How does a binder hold on to a surface made largely of groups that are comfortable in water? This site, on a GntR family transcriptional regulator from Eubacteriales, offered amides, charged side chains and loop backbone, with a few nonpolar residues scattered among them. Burying a polar group means stripping away its water, a cost that a new partner has to repay.

The target sequence was: MMEWNFNNETPIYLQIIDRFKMEIANGSLKPGNKVPSVRELALSAGVNPNTMQKALSELERDGYLESRRTSGRFVADMGNQADSLKNDLAHKLCSEFCEGMAKVGFTPEQSLMVYENYLKSLKKE

The starting design, a helical minibinder of 90 residues, was: DEEALEAFKARYYAVARRYYAENKEALGISEEEYNRAVAEKFAEILGYGEEWLDELLEDFSAMSPAEQEAYLRSMFSEYMRNYLLEKRMQ

The predicted pose of the binder on its target:
């Protein structure tokens, strides 16, 4: 179902949370979609069920998922907040990009130019 | 259920102690700090809710001793990796 590729730089459960938020923001997981069981997700991700449960519990607490008794967990209907999630994720990516580029020695303005040139290279076939 | 919880707790801490003994150089924290961390994790497990806890205890009781060991070792490995990363981020 989902392919998982964890890095060693951040806690595994936070990477699971971020992945679910991205899948919700990009529409791959829609409101009302059923989330697989903790056991199924843990097996698929190659993580201990306890780690997966921690991530899912936090997603529920933050309003991204909801439990329906005896029916399992489902993607919550966030209403107006769905666009805010997409914008928040985009902002986080921009921040990470700028930080990474600064380590290489680029200013934010230089980083914009590098990205624009990268985009031009993608349009070249 | 109460017996299952006590058995889980006993196995949890027994495996936690062996895990530290085998990995203490790689973990790089004192036994006292480790013991606090695994106690906090145990409390976290109890806090996920009774439905999850009941399911965990049922599943764990059905495991062989070797499977129980592997389950807890993978849990401690993942928890301590996350713990050390979070400590560094502070």
């Amino acid at each position: 179902m989902m392919e998982w590729n964890f890095n060693n730089e951040t806690p595994i459960y936070l990477q699971i949370i971020d992945r679910f938020k991205m899948e919700i923001a990009n529409g791959s997981l829609k409101p009302g979609n059923k989330v697989p069981s903790v056991r199924e997700l843990a097996l698929s991700a190659g993580v201990n069920p306890n780690t997966m449960q921690k991530a899912l519990s936090e997603l529920e607490r933050d309003g991204y998922l909801e439990s329906r008794r005896t029916s399992g967990r489902f993607v919550a209907d966030m209403g107006n907040q769905a666009d805010s999630l997409k914008n928040d994720l985009a902002h986080k990516l921009c921040s990470e990009f700028c930080e990474g580029m600064a380590k290489v020695g680029f200013t934010p303005e230089q980083s914009l130019m590098v990205y624009e040139n990268y985009l031009k290279s993608l349009k070249k076939e | 259920d109460e017996e299952a919880l006590e058995a889980f707790k006993a196995r949890y801490y027994a495996v936690a102690r062996r895990y530290y003994a085998e990995n203490k150089e790689a973990l790089g924290i004192s036994e006292e700090e480790y013991n606090r961390a695994v106690a906090e994790k145990f409390a976290e497990i109890l806090g996920y809710g009774e439905e999850w806890l009941d399911e965990l205890l049922e599943d764990f009781s059905a495991m062989s001793p070797a499977e129980q060991e592997a389950y807890l070792r993978s849990m401690f490995s993942e928890y301590m990796r996350n713990y050390l990363l979070e400590k560094r981020m502070q």

Nothing was measured at the bench; all structures and effects on binding were computed predictions. In the starting model, the binder's second and third helices met helical parts of the target, while its fourth helix ran along two target loops. Every substitution was made in the binder, and each candidate was compared with the current lead, initially the starting design.

The first candidate changed D to E at position 59 and L to F at position 85. D59, in the third helix, had formed a salt bridge with target R39, and L85, in the fourth, had rested against target E9, T10 and P11. Affinity was expected to stay about the same, and the lead stood. Both new residues kept those partners, suggesting room for larger side chains.

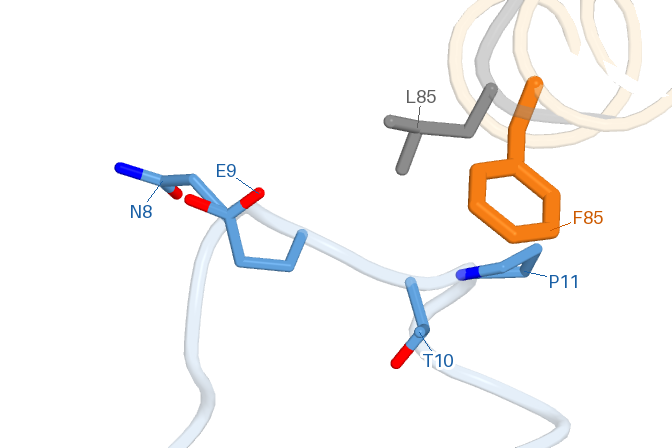
L to F at position 85 beside target E9, T10 and P11, with the old side chain gray, the new one orange and target residues blue. Only one of the repeated predictions is pictured each time, with dashes for its possible hydrogen bonds; the text goes by what most predictions agree on, which may be fewer bonds.

Next came E to Q at position 44 and M to F at position 89. E44, in the second helix, had made a salt bridge with target K54, while M89, in the fourth, only grazed target P11. The pair was expected to reduce affinity greatly and was dropped. The model could not place this binder reliably, so the lost charge pairing was only a plausible cause.

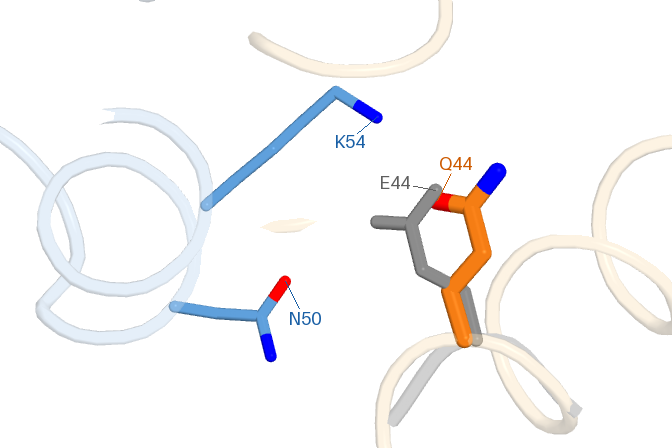
E to Q at position 44 near target N50 and K54, with the variant laid onto the earlier pose.

Two aromatic residues then changed, Y to F at position 48 and W to Y at position 52. Y48, in the second helix, had covered target Q53, K54 and S57; W52, in the third, had touched target N50 and hydrogen-bonded to Q53. Expected to enhance affinity, this candidate became the current lead. F48 kept the same neighbors, and Y52 lay against Q53 without the hydrogen bond. Smaller rings may have fitted more easily, though the contacts did not explain the gain.

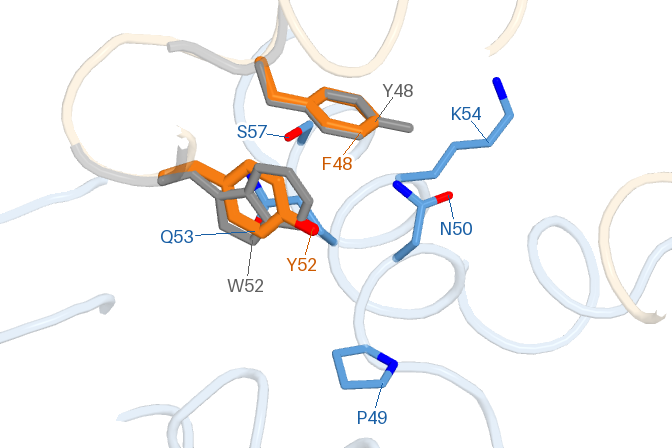
Y to F at position 48 and W to Y at position 52, beside target N50, Q53, K54 and S57.

The following candidate combined E to M at position 55 with R to Q at position 81. E55, in the third helix, had no lasting contact; R81, in the fourth, had hydrogen-bonded to the target's N7 backbone and N8, and leaned on I12. Together they were expected to enhance affinity, and both were carried forward. M55 now lay against target R39, while Q81 only brushed N8 and I12. Methionine can cover the hydrocarbon stem of arginine, which may have helped, but neither substitution was tried alone.

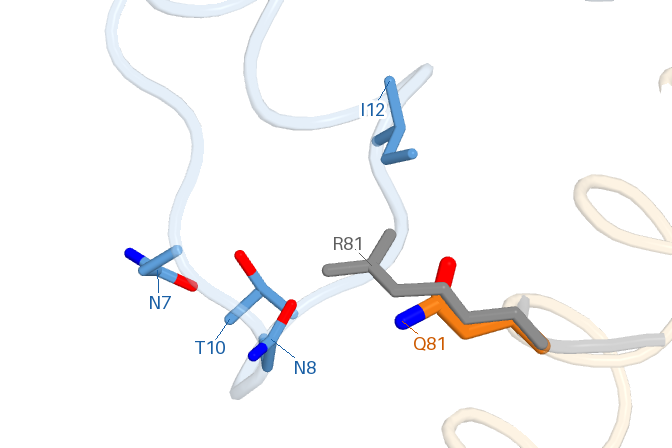
R to Q at position 81 beside target N7, N8, T10 and I12.

Then came I to H at position 45 and Y to N at position 71. I45, in the second helix, had skimmed target N50; Y71, in the fourth, had covered target N48 and P49, with a backbone hydrogen bond to N48. This candidate was expected to reduce affinity and was set aside. H45 reached N50, but N71 scarcely met N48, so losing the ring probably outweighed any gain.

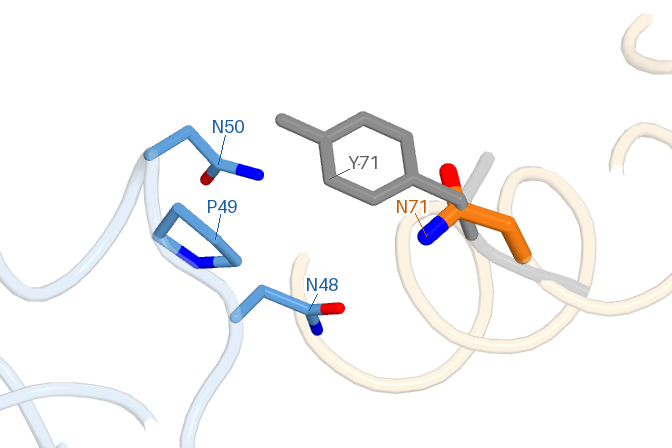
Y to N at position 71 beside target N48, P49 and N50.

A single substitution followed, E to K at position 86, where the fourth helix had touched target P11 and hydrogen-bonded to Y13. Reduced affinity was expected, leaving the lead in place. K86 found no steady partner, plausibly because lysine cannot accept a hydrogen bond from a tyrosine hydroxyl as glutamate can.

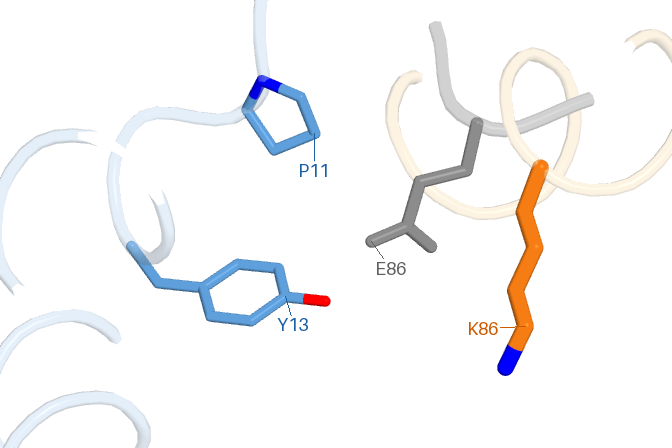
E to K at position 86 beside target P11 and Y13.

Another candidate changed F to W at position 48 and L to R at position 85. F48 had sat against target Q53, K54 and S57, and L85 against target E9 through P11. The substitutions were expected to reduce affinity, and neither was kept. W48 traded S57 for N50, and R85 retained only P11. Either the bulkier ring or the thinner cover of the loop could have been responsible.

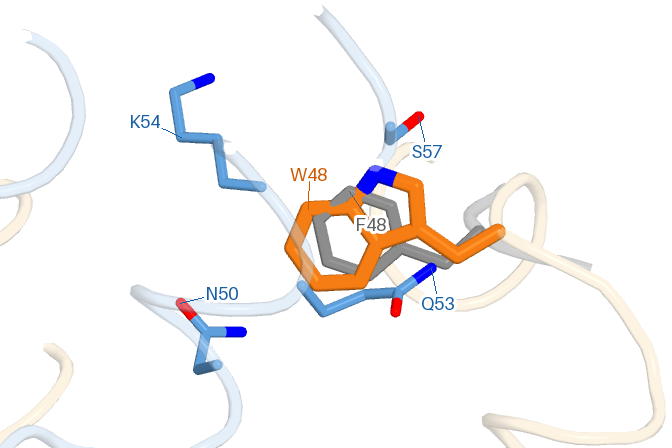
F to W at position 48 beside target N50, Q53, K54 and S57.

M to Q at position 75 altered a fourth-helix residue nestled against target N48 and N50. It was expected to reduce affinity sharply and was discarded. Q75 actually hydrogen-bonded to both asparagines, but the bonds from binder K41 to target N50 and from the binder's Y71 backbone to target N48 disappeared. The new bonds perhaps failed to repay those losses and the cost of burying an amide.

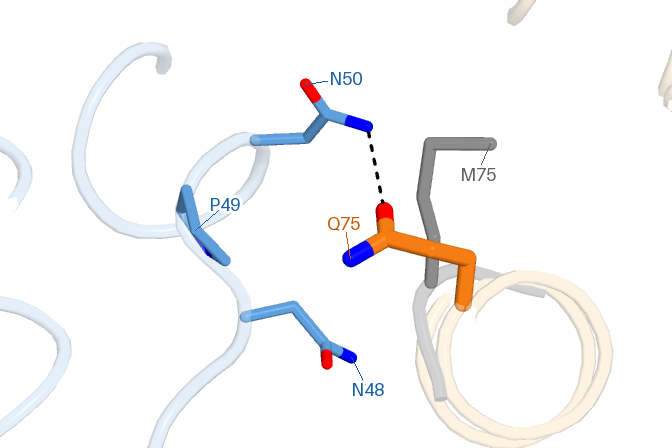
M to Q at position 75 beside target N48, P49 and N50.

D to E at position 59 returned, now with E to Q at position 86. D59 had paired with target R39, and E86 had engaged target P11 and Y13. The combination was expected to reduce affinity, so the lead stayed. The salt bridge and the hydrogen bond to Y13 survived, but Q86 no longer packed against the target, and binder M55 left R39. Suspicion fell on position 86, since E59 had been tolerated earlier, although that was before M55 arrived.

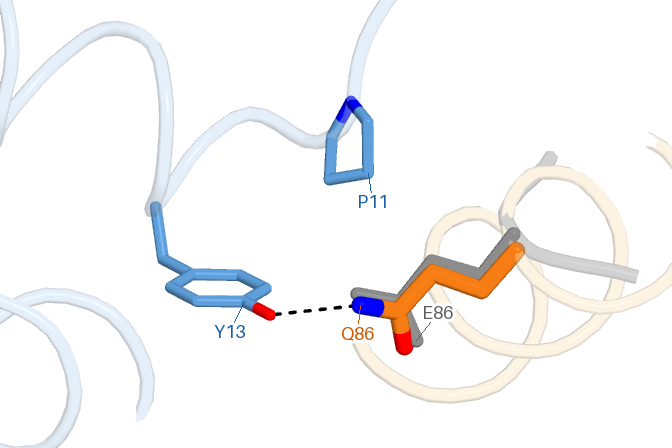
E to Q at position 86 beside target P11 and Y13.

Next was Q to F at position 81, where glutamine had lightly touched target N8 and I12. A large reduction in affinity was expected, and glutamine stayed. F81 pressed against N8, while binder S74 and E78 lost contacts around target V47 and N48. A rigid nonpolar ring may have suited this polar loop poorly and shifted the helix.

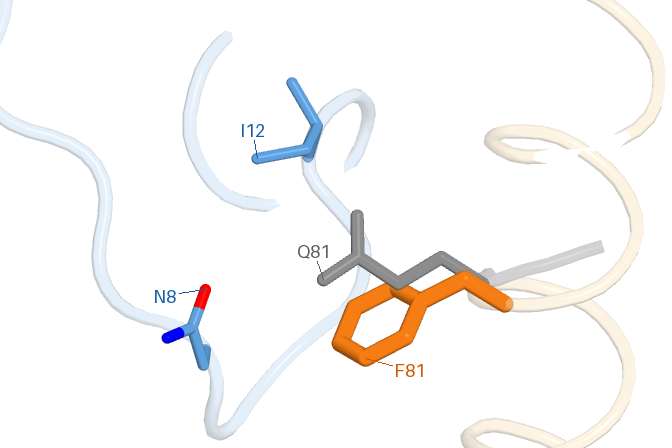
Q to F at position 81 beside target N8 and I12.

S to N at position 74 replaced a fourth-helix serine that had hydrogen-bonded to target N48. This substitution was expected to reduce affinity greatly and was not retained. N74 made no lasting contact, and binder Y71 also lost its hold on N48. The short amide apparently could not take over the hydroxyl's geometry.

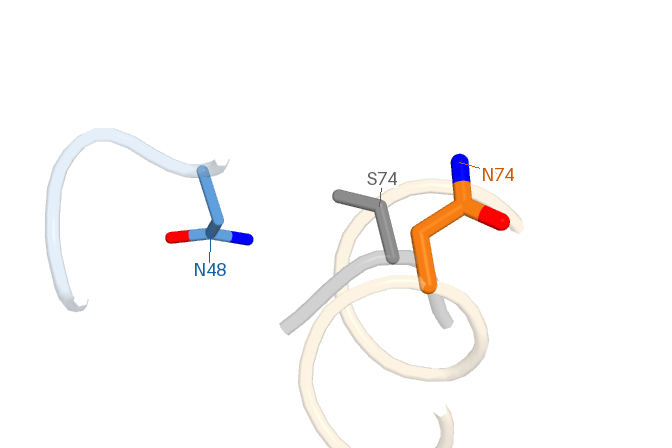
S to N at position 74 beside target N48.

The next candidate paired E to R at position 44 with L to M at position 85, replacing the salt-bridge partner of target K54 and the leucine spanning target E9 through P11. Affinity was expected to fall steeply, and the lead was unchanged. R44 put a positive charge near K54, and M85 touched only P11. Repulsion seemed the likelier cause, consistent with the earlier removal of E44, though both candidates carried a second substitution.

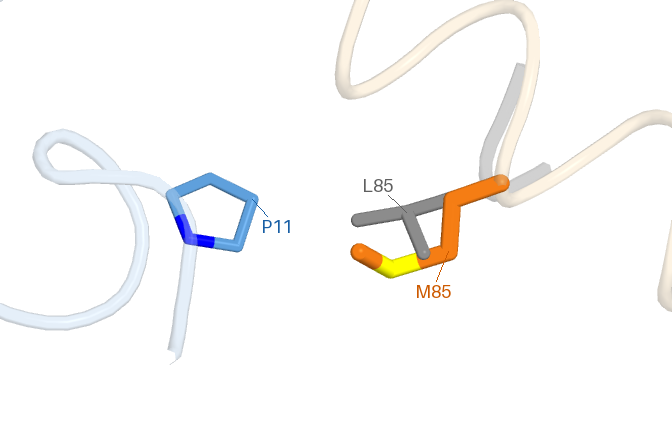
L to M at position 85 beside target P11, with the old binder laid onto the new pose.

Then came N to S at position 82, in the fourth helix. N82 had touched target P11 and Y13 and hydrogen-bonded to the backbone of I12. Serine was expected to enhance affinity and joined the current lead. It kept the packing but gave up the hydrogen bond. A smaller residue may have eased the fit against the loop, although the contacts alone did not account for the gain.

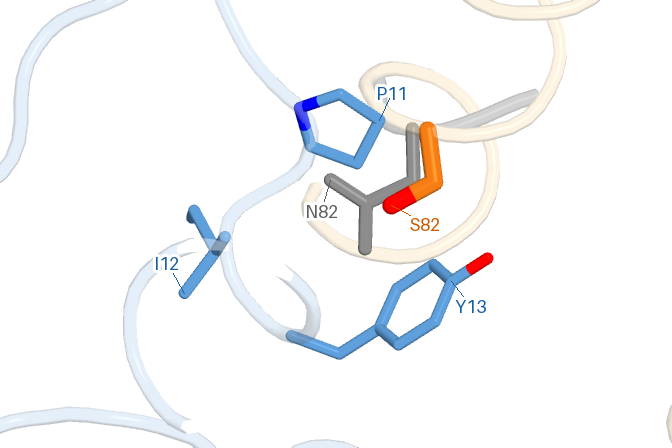
N to S at position 82 beside target P11, I12 and Y13.

V to A at position 38 was tried with L to Y at position 85. The binder's V38, in the second helix, had no persistent target contact, whereas L85 lay along target E9 through P11. No appreciable change in affinity was expected, and neither was adopted. A38 stayed clear of the target and Y85 covered T10 and P11, again suggesting that a ring was acceptable there.

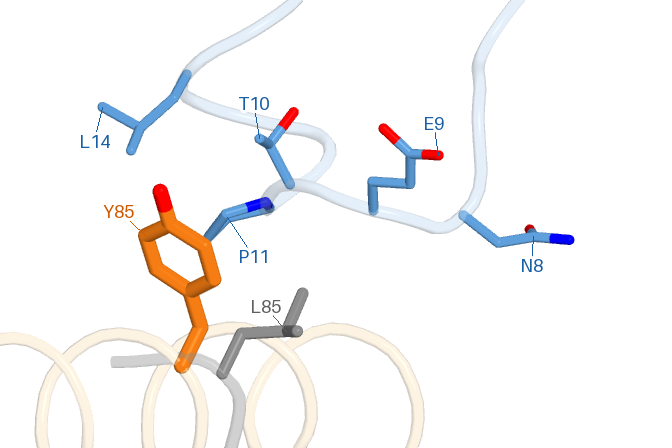
L to Y at position 85 beside target E9, T10 and P11.

Another candidate changed Y to H at position 12 and S to Q at position 74. The binder's Y12, in the first helix, had no steady target partner; S74 had bonded to target N48. Expected affinity was much the same, so the lead remained. H12 stayed off the interface, while Q74 touched target V47 and N48 and hydrogen-bonded to the G46 backbone. Glutamine's extra length probably let it reach a partner that asparagine had missed.

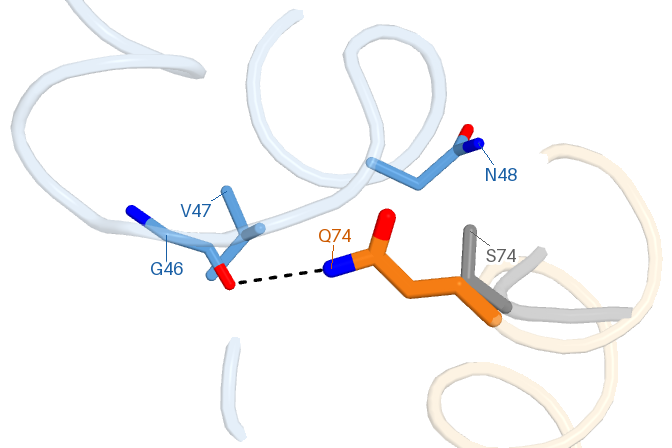
S to Q at position 74 beside target G46, V47 and N48.

S to Q at position 74 was also combined with F to Y at position 8, replacing the serine bonded to target N48 and a first-helix residue without lasting contact. This candidate was expected to leave affinity about level and was not taken forward. Y8 remained unengaged, and Q74 again bonded to the target's G46 backbone, apparently an even trade for serine's bond.

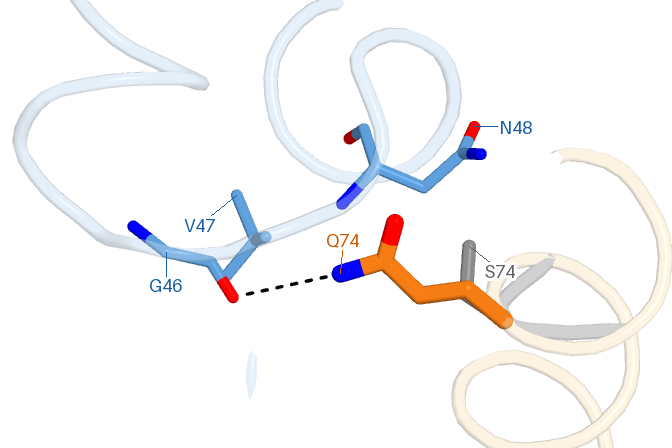
S to Q at position 74 in this candidate, with target G46, V47 and N48.

The best design overall was therefore the lead that had gained S82: DEEALEAFKARYYAVARRYYAENKEALGISEEEYNRAVAEKFAEILGFGEEYLDMLLEDFSAMSPAEQEAYLRSMFSEYMQSYLLEKRMQ

It carried Y to F at position 48, W to Y at position 52, E to M at position 55, R to Q at position 81 and N to S at position 82. Together these were expected to enhance affinity greatly over the start. Its interface was modelled with confidence, and Q81 now hydrogen-bonded to the target backbone at T10 and I12.

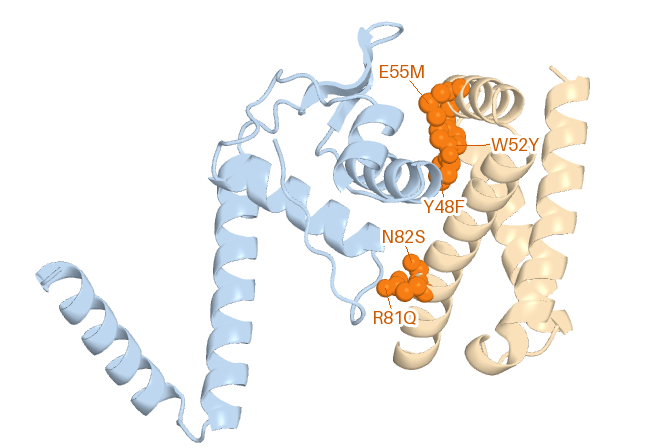
The final complex, with the target pale blue, the binder pale orange and side chains that differ from the start as orange spheres.

So what did this target want? Along its helices, the predictions favored acids facing its bases, binder E44 at target K54 and binder D59 at target R39. They also favored modest rings at binder positions 48 and 52 around target Q53, with binder M55 against R39 and binder K41 reaching target N50. Around target N48, they favored a binder ring at 71, serine or glutamine at 74 and nonpolar methionine at 75, supported by hydrogen bonds from binder E78, which was never varied. Around target P11, they preferred glutamine at 81, a small serine at 82, leucine or an aromatic residue at 85 and glutamate at 86.

The predictions argued against asparagine at 74, glutamine at 75, phenylalanine at 81 and lysine at 86. Less directly, because the substitutions came in pairs, they warned against losing the acid at 44 or 86 or the ring at 71, and against combining tryptophan at 48 with arginine at 85. Even on this polar site, added hydrogen bonds were no guarantee of higher predicted affinity.